Interviewer: The target is a tail assembly chaperone E/41/14-like protein from Alphaproteobacteria.

Target sequence: MSDNITIKLGGQDVELVPSLKASQAIQKKFGGLTPAMQATSQLSADTAVAIIAAATETKGEAALAALHEKVFAAGLLPLTGPLVKYLVRLGHGGRDPDDIEDDAA

Starting minibinder: SEKERIAEQLVENAEAIMDEVASYGTPYADELNEEVYEIFLNIIKNYFPKKEDKDIVEDAKRKMEEILEAHKQ

Co-folded model of the target and the binder:
Amino acid sequence: MSDNITIKLGGQDVELVPSLKASQAIQKKFGGLTPAMQATSQLSADTAVAIIAAATETKGEAALAALHEKVFAAGLLPLTGPLVKYLVRLGHGGRDPDDIEDDAA
Amino acid sequence: SEKERIAEQLVENAEAIMDEVASYGTPYADELNEEVYEIFLNIIKNYFPKKEDKDIVEDAKRKMEEILEAHKQ
């Protein structure tokens, strides 16, 4: 079973679970997964929060404000790689495409 | 040298994503890898916007161009 992408927020591992729901939310907000990746490259805290919130189903003004605080504390740089990787996976059906532990593993 | 380490990590992140894309078996791998390249180049440029860091940016760009070329079909 493939591992989900994880990021560290507030000293805790947070899983970015690929799902159709997350993909649809991100595409609606950014106009597509490629625009979302482009927005991530601008080092925007709002963009990082929006993607993480979609992946974790974080809702509500207070929860989003708390997420903003955690993203600020984590720094945008260590988040960009995992976020872009997450977006790439969303574009390919949410699979870890080549953790080929193959049936032989 | 911390700036160089940061740039190296960003290049490695881009390479790891291109490696994952290669495993998808998709006919769109070259196009997606070009987008990944542009995205990480933008990240590096935005993180190192100062004129004094241009050598770091140019070195990272060169490395990512080699990685992108190595993944082309």

All structures and binding outcomes here are computed predictions, not assay measurements.

What impact does the binder change Ile17Met have on binding strength?

Designer: Predicted binding strength drops sharply. Ile17, on the binder's first helix, rests against the target's Val84 and Lys85. With methionine, no reliable bound arrangement emerges, so I can only infer that the site prefers a compact, branched side chain. The starting sequence remains the working design.

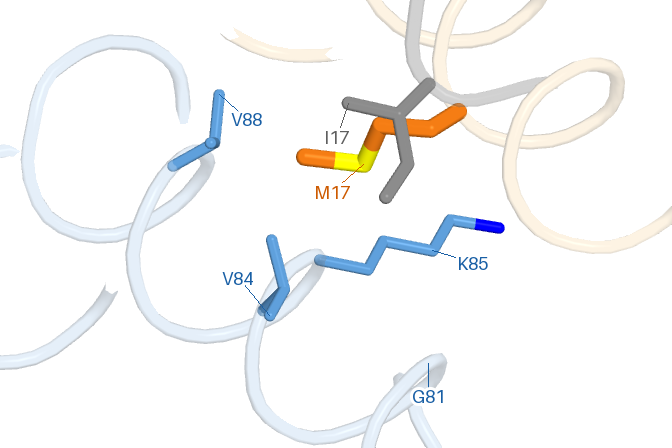
Ile17Met is shown near target Val84 and Lys85, with the old side chain gray, the new one orange and target residues blue. These views use one predicted model apiece and draw its polar contacts as dashes; the discussion ignores those that don't recur across predictions.

Interviewer: Does binding rise after Glu35Arg and Phe40Gln, both on the second helix?

Designer: No, it is predicted to fall. Arginine preserves Glu35's hydrogen bond to target Thr34. Phe40 lies against target Gly81 and Val84, whereas glutamine only grazes Val84. Losing that hydrophobic cover may be the cost, though the changes aren't tested separately. Neither is kept.

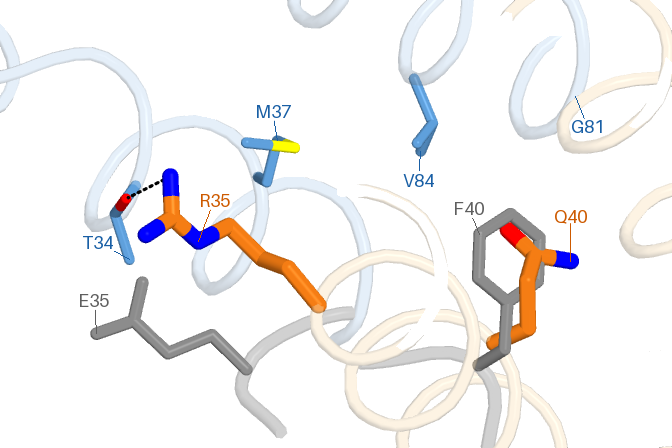
Glu35Arg and Phe40Gln appear with target Thr34, Met37, Gly81 and Val84.

Interviewer: Does the Glu35Thr variant outperform the working design?

Designer: Yes, in the predictions it does. Threonine gives up the hydrogen bond to target Thr34 and only brushes that residue and Met37. The contacts don't explain the gain, though a short, neutral side chain may be easier to accommodate here. Thr35 joins the working design.

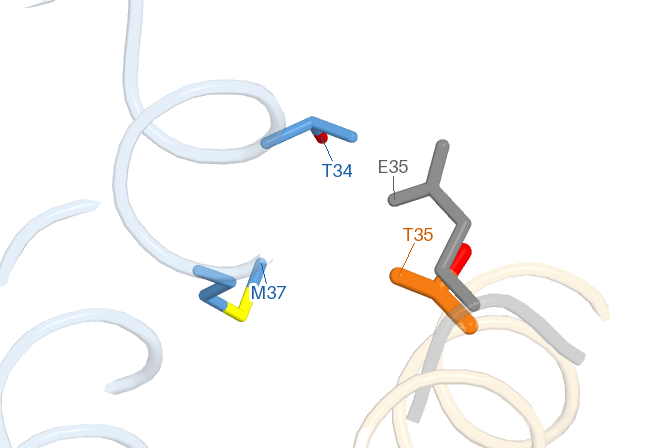
Glu35Thr is shown beside target Thr34 and Met37.

Interviewer: Does Ile43Ala strengthen the binder's hold?

Designer: No, modelled binding gets much weaker. Ile43, on the second helix, spans target Ser41 and Thr80, while alanine reaches only Ser41. New contacts elsewhere, including binder Phe40 against Thr80, apparently cannot replace the missing bulk. Ile43 stays.

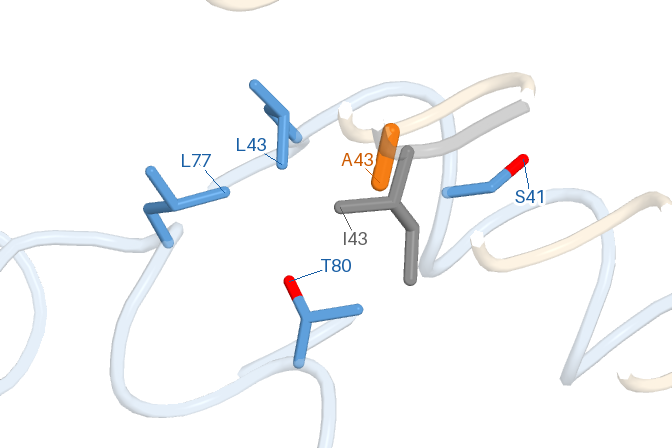
Ile43Ala is drawn with target Ser41, Leu43, Leu77 and Thr80.

Interviewer: Were the binder to carry Tyr24His, how would it fare?

Designer: It is expected to fare far worse. At the end of the first helix, histidine still meets target His92 and Pro97, but tyrosine's hydrogen bond to the target's Arg95 backbone disappears. Binder Glu20 also stops resting against target Arg89. Whether these losses explain so large a drop is uncertain. Tyr24 is retained.

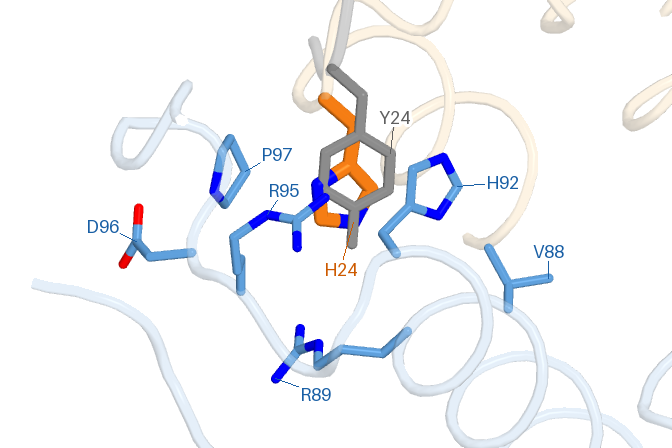
Tyr24His appears with target Arg89, His92, Arg95 and Pro97.

Interviewer: What consequence do Ile6Met and Ile39Thr have together?

Designer: Predicted binding is essentially unchanged. On the first helix, methionine makes fuller contact with target Leu77. On the second, threonine keeps Ile39's contacts with target Met37 and Val84 but loses Gln38 and Ser41. The effects could be small or could cancel, and neither change is carried forward.

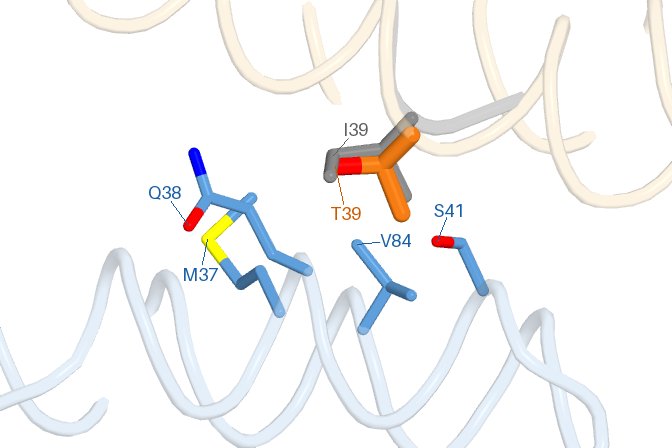
Ile39Thr is shown with target Met37, Gln38, Ser41 and Val84.

Interviewer: How does Ile39Val affect binding strength?

Designer: Computed binding strength increases. Valine touches only target Met37, letting go of Gln38, Ser41 and Val84, but binder Leu32 and Thr35 now settle against Met37 too. A smaller side chain that is still hydrophobic may let the helix fit better around that methionine. The working design takes Val39.

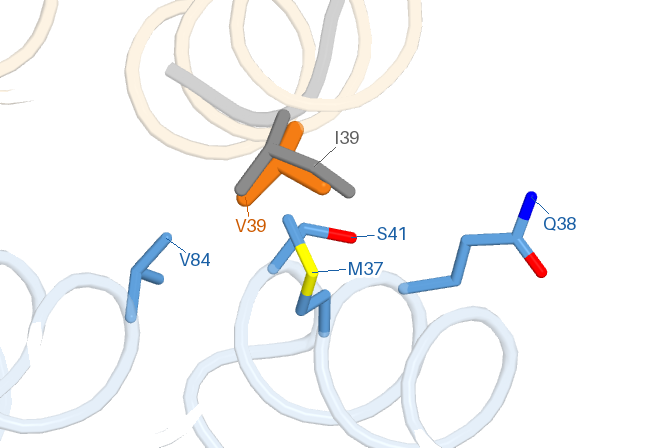
Ile39Val is shown with target Met37, Gln38, Ser41 and Val84.

Interviewer: Does binding rise with Val21Ile?

Designer: No, the prediction stays flat. The extra carbon turns a glancing contact between this first-helix position and target Val88 into a closer one, with no evident benefit. Val21 stays.

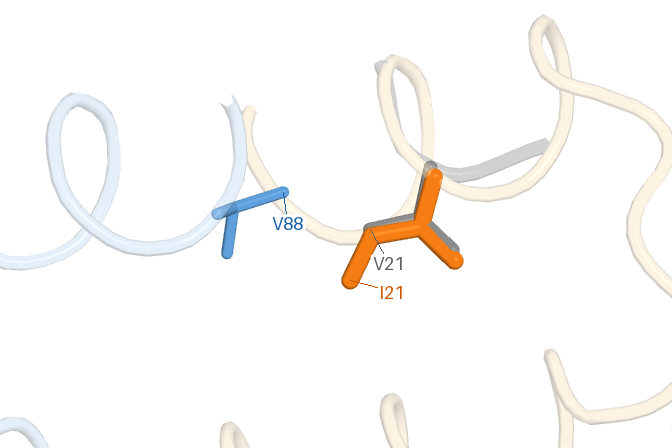
Val21Ile is drawn beside target Val88.

Interviewer: Does a variant with Ala16Asp and Ile44Thr outperform the working design?

Designer: Yes, it is predicted to bind better. Ala16, on the first helix, has no lasting target contact, whereas aspartate forms a salt bridge with target Lys85. Position 44, on the second helix, makes no consistent contact with either side chain. The charge pairing is a plausible cause, but no variant isolates it. Both changes are kept.

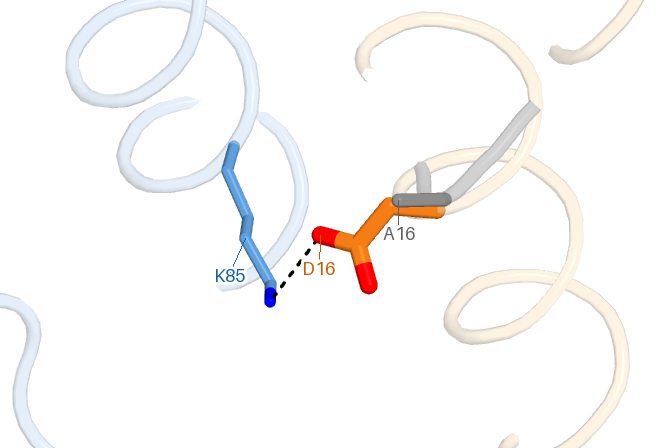
Ala16Asp appears beside target Lys85.

Interviewer: Does Tyr47Thr tighten the hold on the target?

Designer: No, modelled binding stays roughly where it was. Tyr47, late in the second helix, leans on target Leu77, while threonine only skims target Leu43 and Leu77. The ring therefore seems dispensable, though the working design retains it.

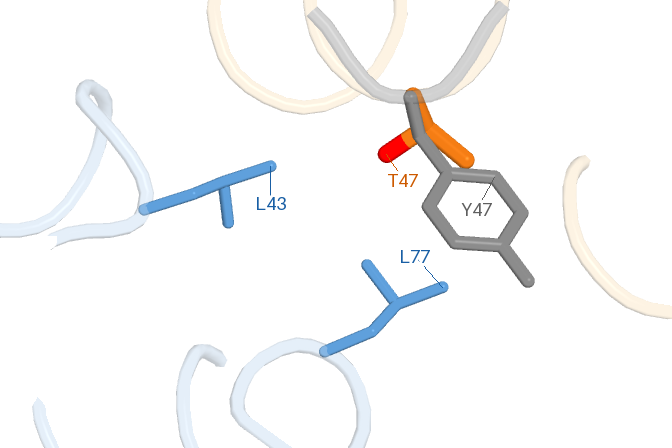
Tyr47Thr is shown with target Leu43 and Leu77.

Interviewer: How would the binder fare with Phe40Leu?

Designer: Likely worse than the working design, by the prediction. Leucine is hydrophobic but fails to maintain the ring's contacts with target Gly81 and Val84. Glycine has no side chain, so a broad ring may be needed to reach the target helix there. Phe40 stays.

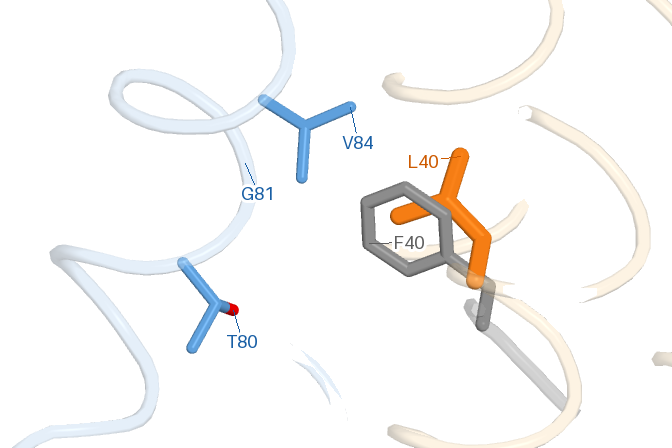
Phe40Leu is drawn with target Thr80, Gly81 and Val84.

Interviewer: What does Tyr24Phe do to binding?

Designer: Predicted binding hardly moves. In the current working design, Tyr24 lies against target Arg89 and His92. Phenylalanine keeps His92 and trades Arg89 for Arg95, Pro97 and Ile100. The hydroxyl appears unnecessary, so a lost hydrogen bond alone is a poor explanation for the histidine result. The change is not adopted.

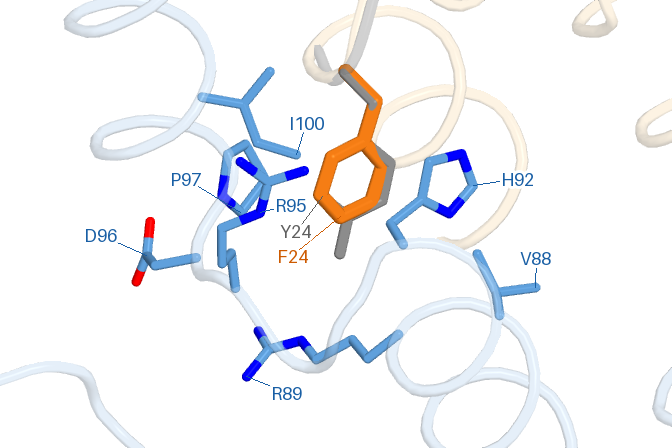
Tyr24Phe appears near target Arg89, His92, Arg95, Pro97 and Ile100, with the old binder laid onto the new pose.

Interviewer: What is the impact of Tyr47Trp?

Designer: Computed binding strength is about the same. Tryptophan rests on target Leu77 just as tyrosine does. Taken with the threonine variant, this suggests the position tolerates very different sizes. Tyr47 remains.

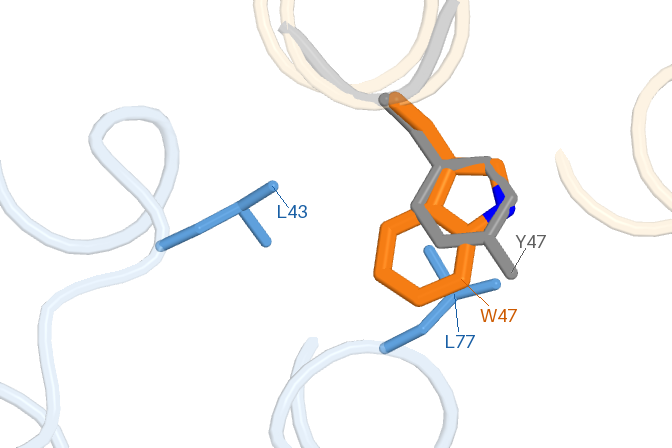
Tyr47Trp is shown with target Leu43 and Leu77.

Interviewer: Does binding rise when Phe40Ala and Ile43Trp are combined?

Designer: No, it falls steeply in the prediction. Alanine loses contact with target Gly81 and Val84. Tryptophan covers them instead, keeps Ile43's partners and adds hydrogen bonding to target Thr40. Its wider reach seems a poor substitute for the original pair's fit, although the loss can't be assigned to either change. Both are set aside.

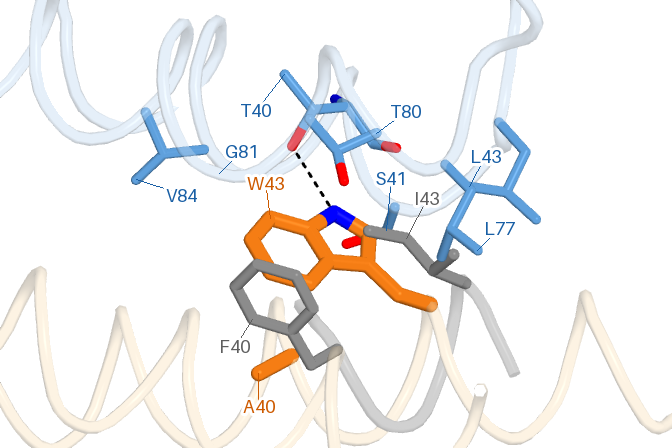
Phe40Ala and Ile43Trp are drawn with target Thr40, Ser41, Thr80, Gly81 and Val84.

Interviewer: Does the variant with Leu10Asp and Tyr24Gln outperform the working design?

Designer: No, they are predicted to perform alike. On the first helix, aspartate retains little of Leu10's contact with target Leu77, and glutamine keeps target His92 but loses Arg89. Position 24 apparently can do without a ring in this pairing, which leaves the histidine result unexplained. Neither change is kept.

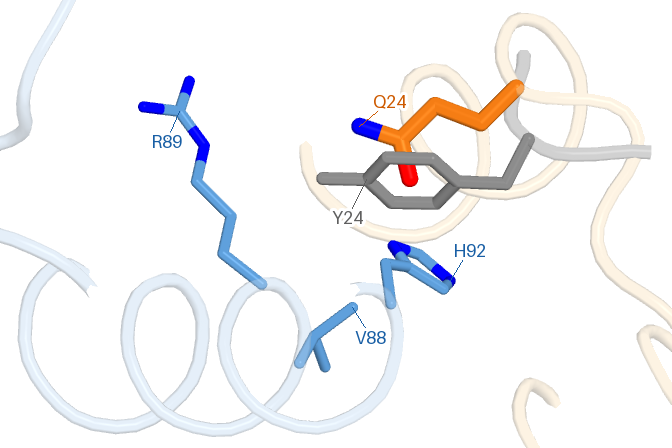
Tyr24Gln appears with target Val88, Arg89 and His92.

Interviewer: Does Asn46Asp strengthen binding?

Designer: No, predicted binding gets weaker. Asn46, on the second helix, hydrogen bonds to the backbone of target Ser41, while aspartate makes only faint contact with target Ser41 and Leu43. The amide probably donates a hydrogen bond that a carboxylate cannot. Asn46 stays.

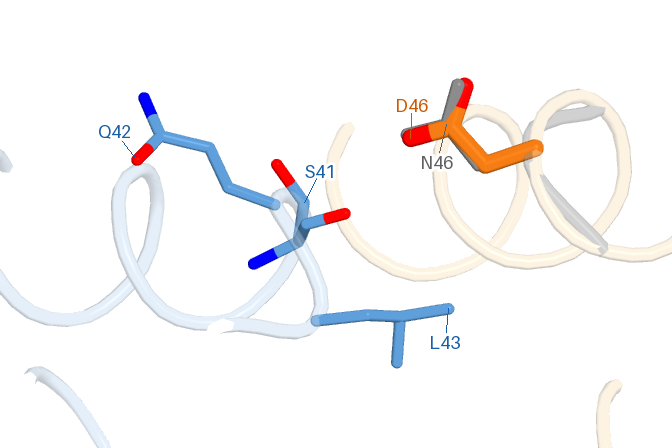
Asn46Asp is shown near target Ser41, Gln42 and Leu43, with the old binder laid onto the new pose.

Interviewer: Which design ranks best overall?

Designer: The one carrying Ala16Asp, Glu35Thr, Ile39Val and Ile44Thr. It is predicted to bind far better than the start, with a confidently modelled interface.

Its sequence: SEKERIAEQLVENAEDIMDEVASYGTPYADELNETVYEVFLNITKNYFPKKEDKDIVEDAKRKMEEILEAHKQ

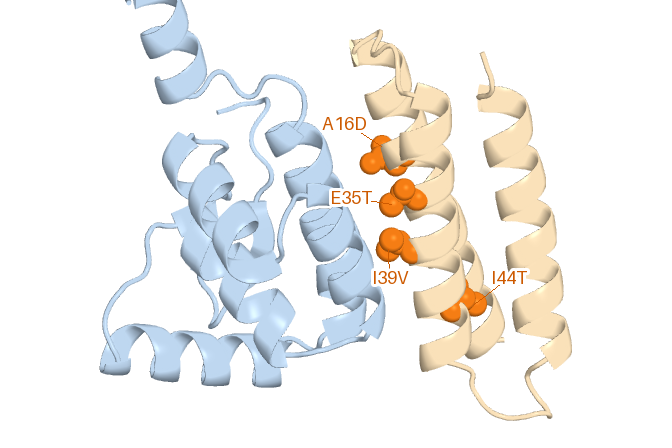
The whole final complex is shown with the target pale blue, the binder pale orange and side chains that differ from the start as orange spheres.

Interviewer: What does this target want from a binder?

Designer: The predictions favor a hydrophobic center: branched Ile17 against target Val84, Lys85 and Val88, aromatic Phe40 over target Gly81 and Val84, and Ile43 between target Ser41 and Thr80. Around target Met37, they favor the binder's compact Thr35 and Val39.

Among polar contacts, they favor the Asn46 amide at the target's Ser41 backbone. The best design also pairs acidic Asp16 with target Lys85, and Glu20 with target Lys85 and Arg89, although Asp16's benefit isn't separated from Thr44's.

Binder positions 21 and 47 tolerate the changes tried, and position 24 accepts phenylalanine. The predictions argue against methionine at 17, histidine at 24, aspartate at 46 and smaller side chains at 40 or 43. They also caution against adding bulk merely to touch more of the target.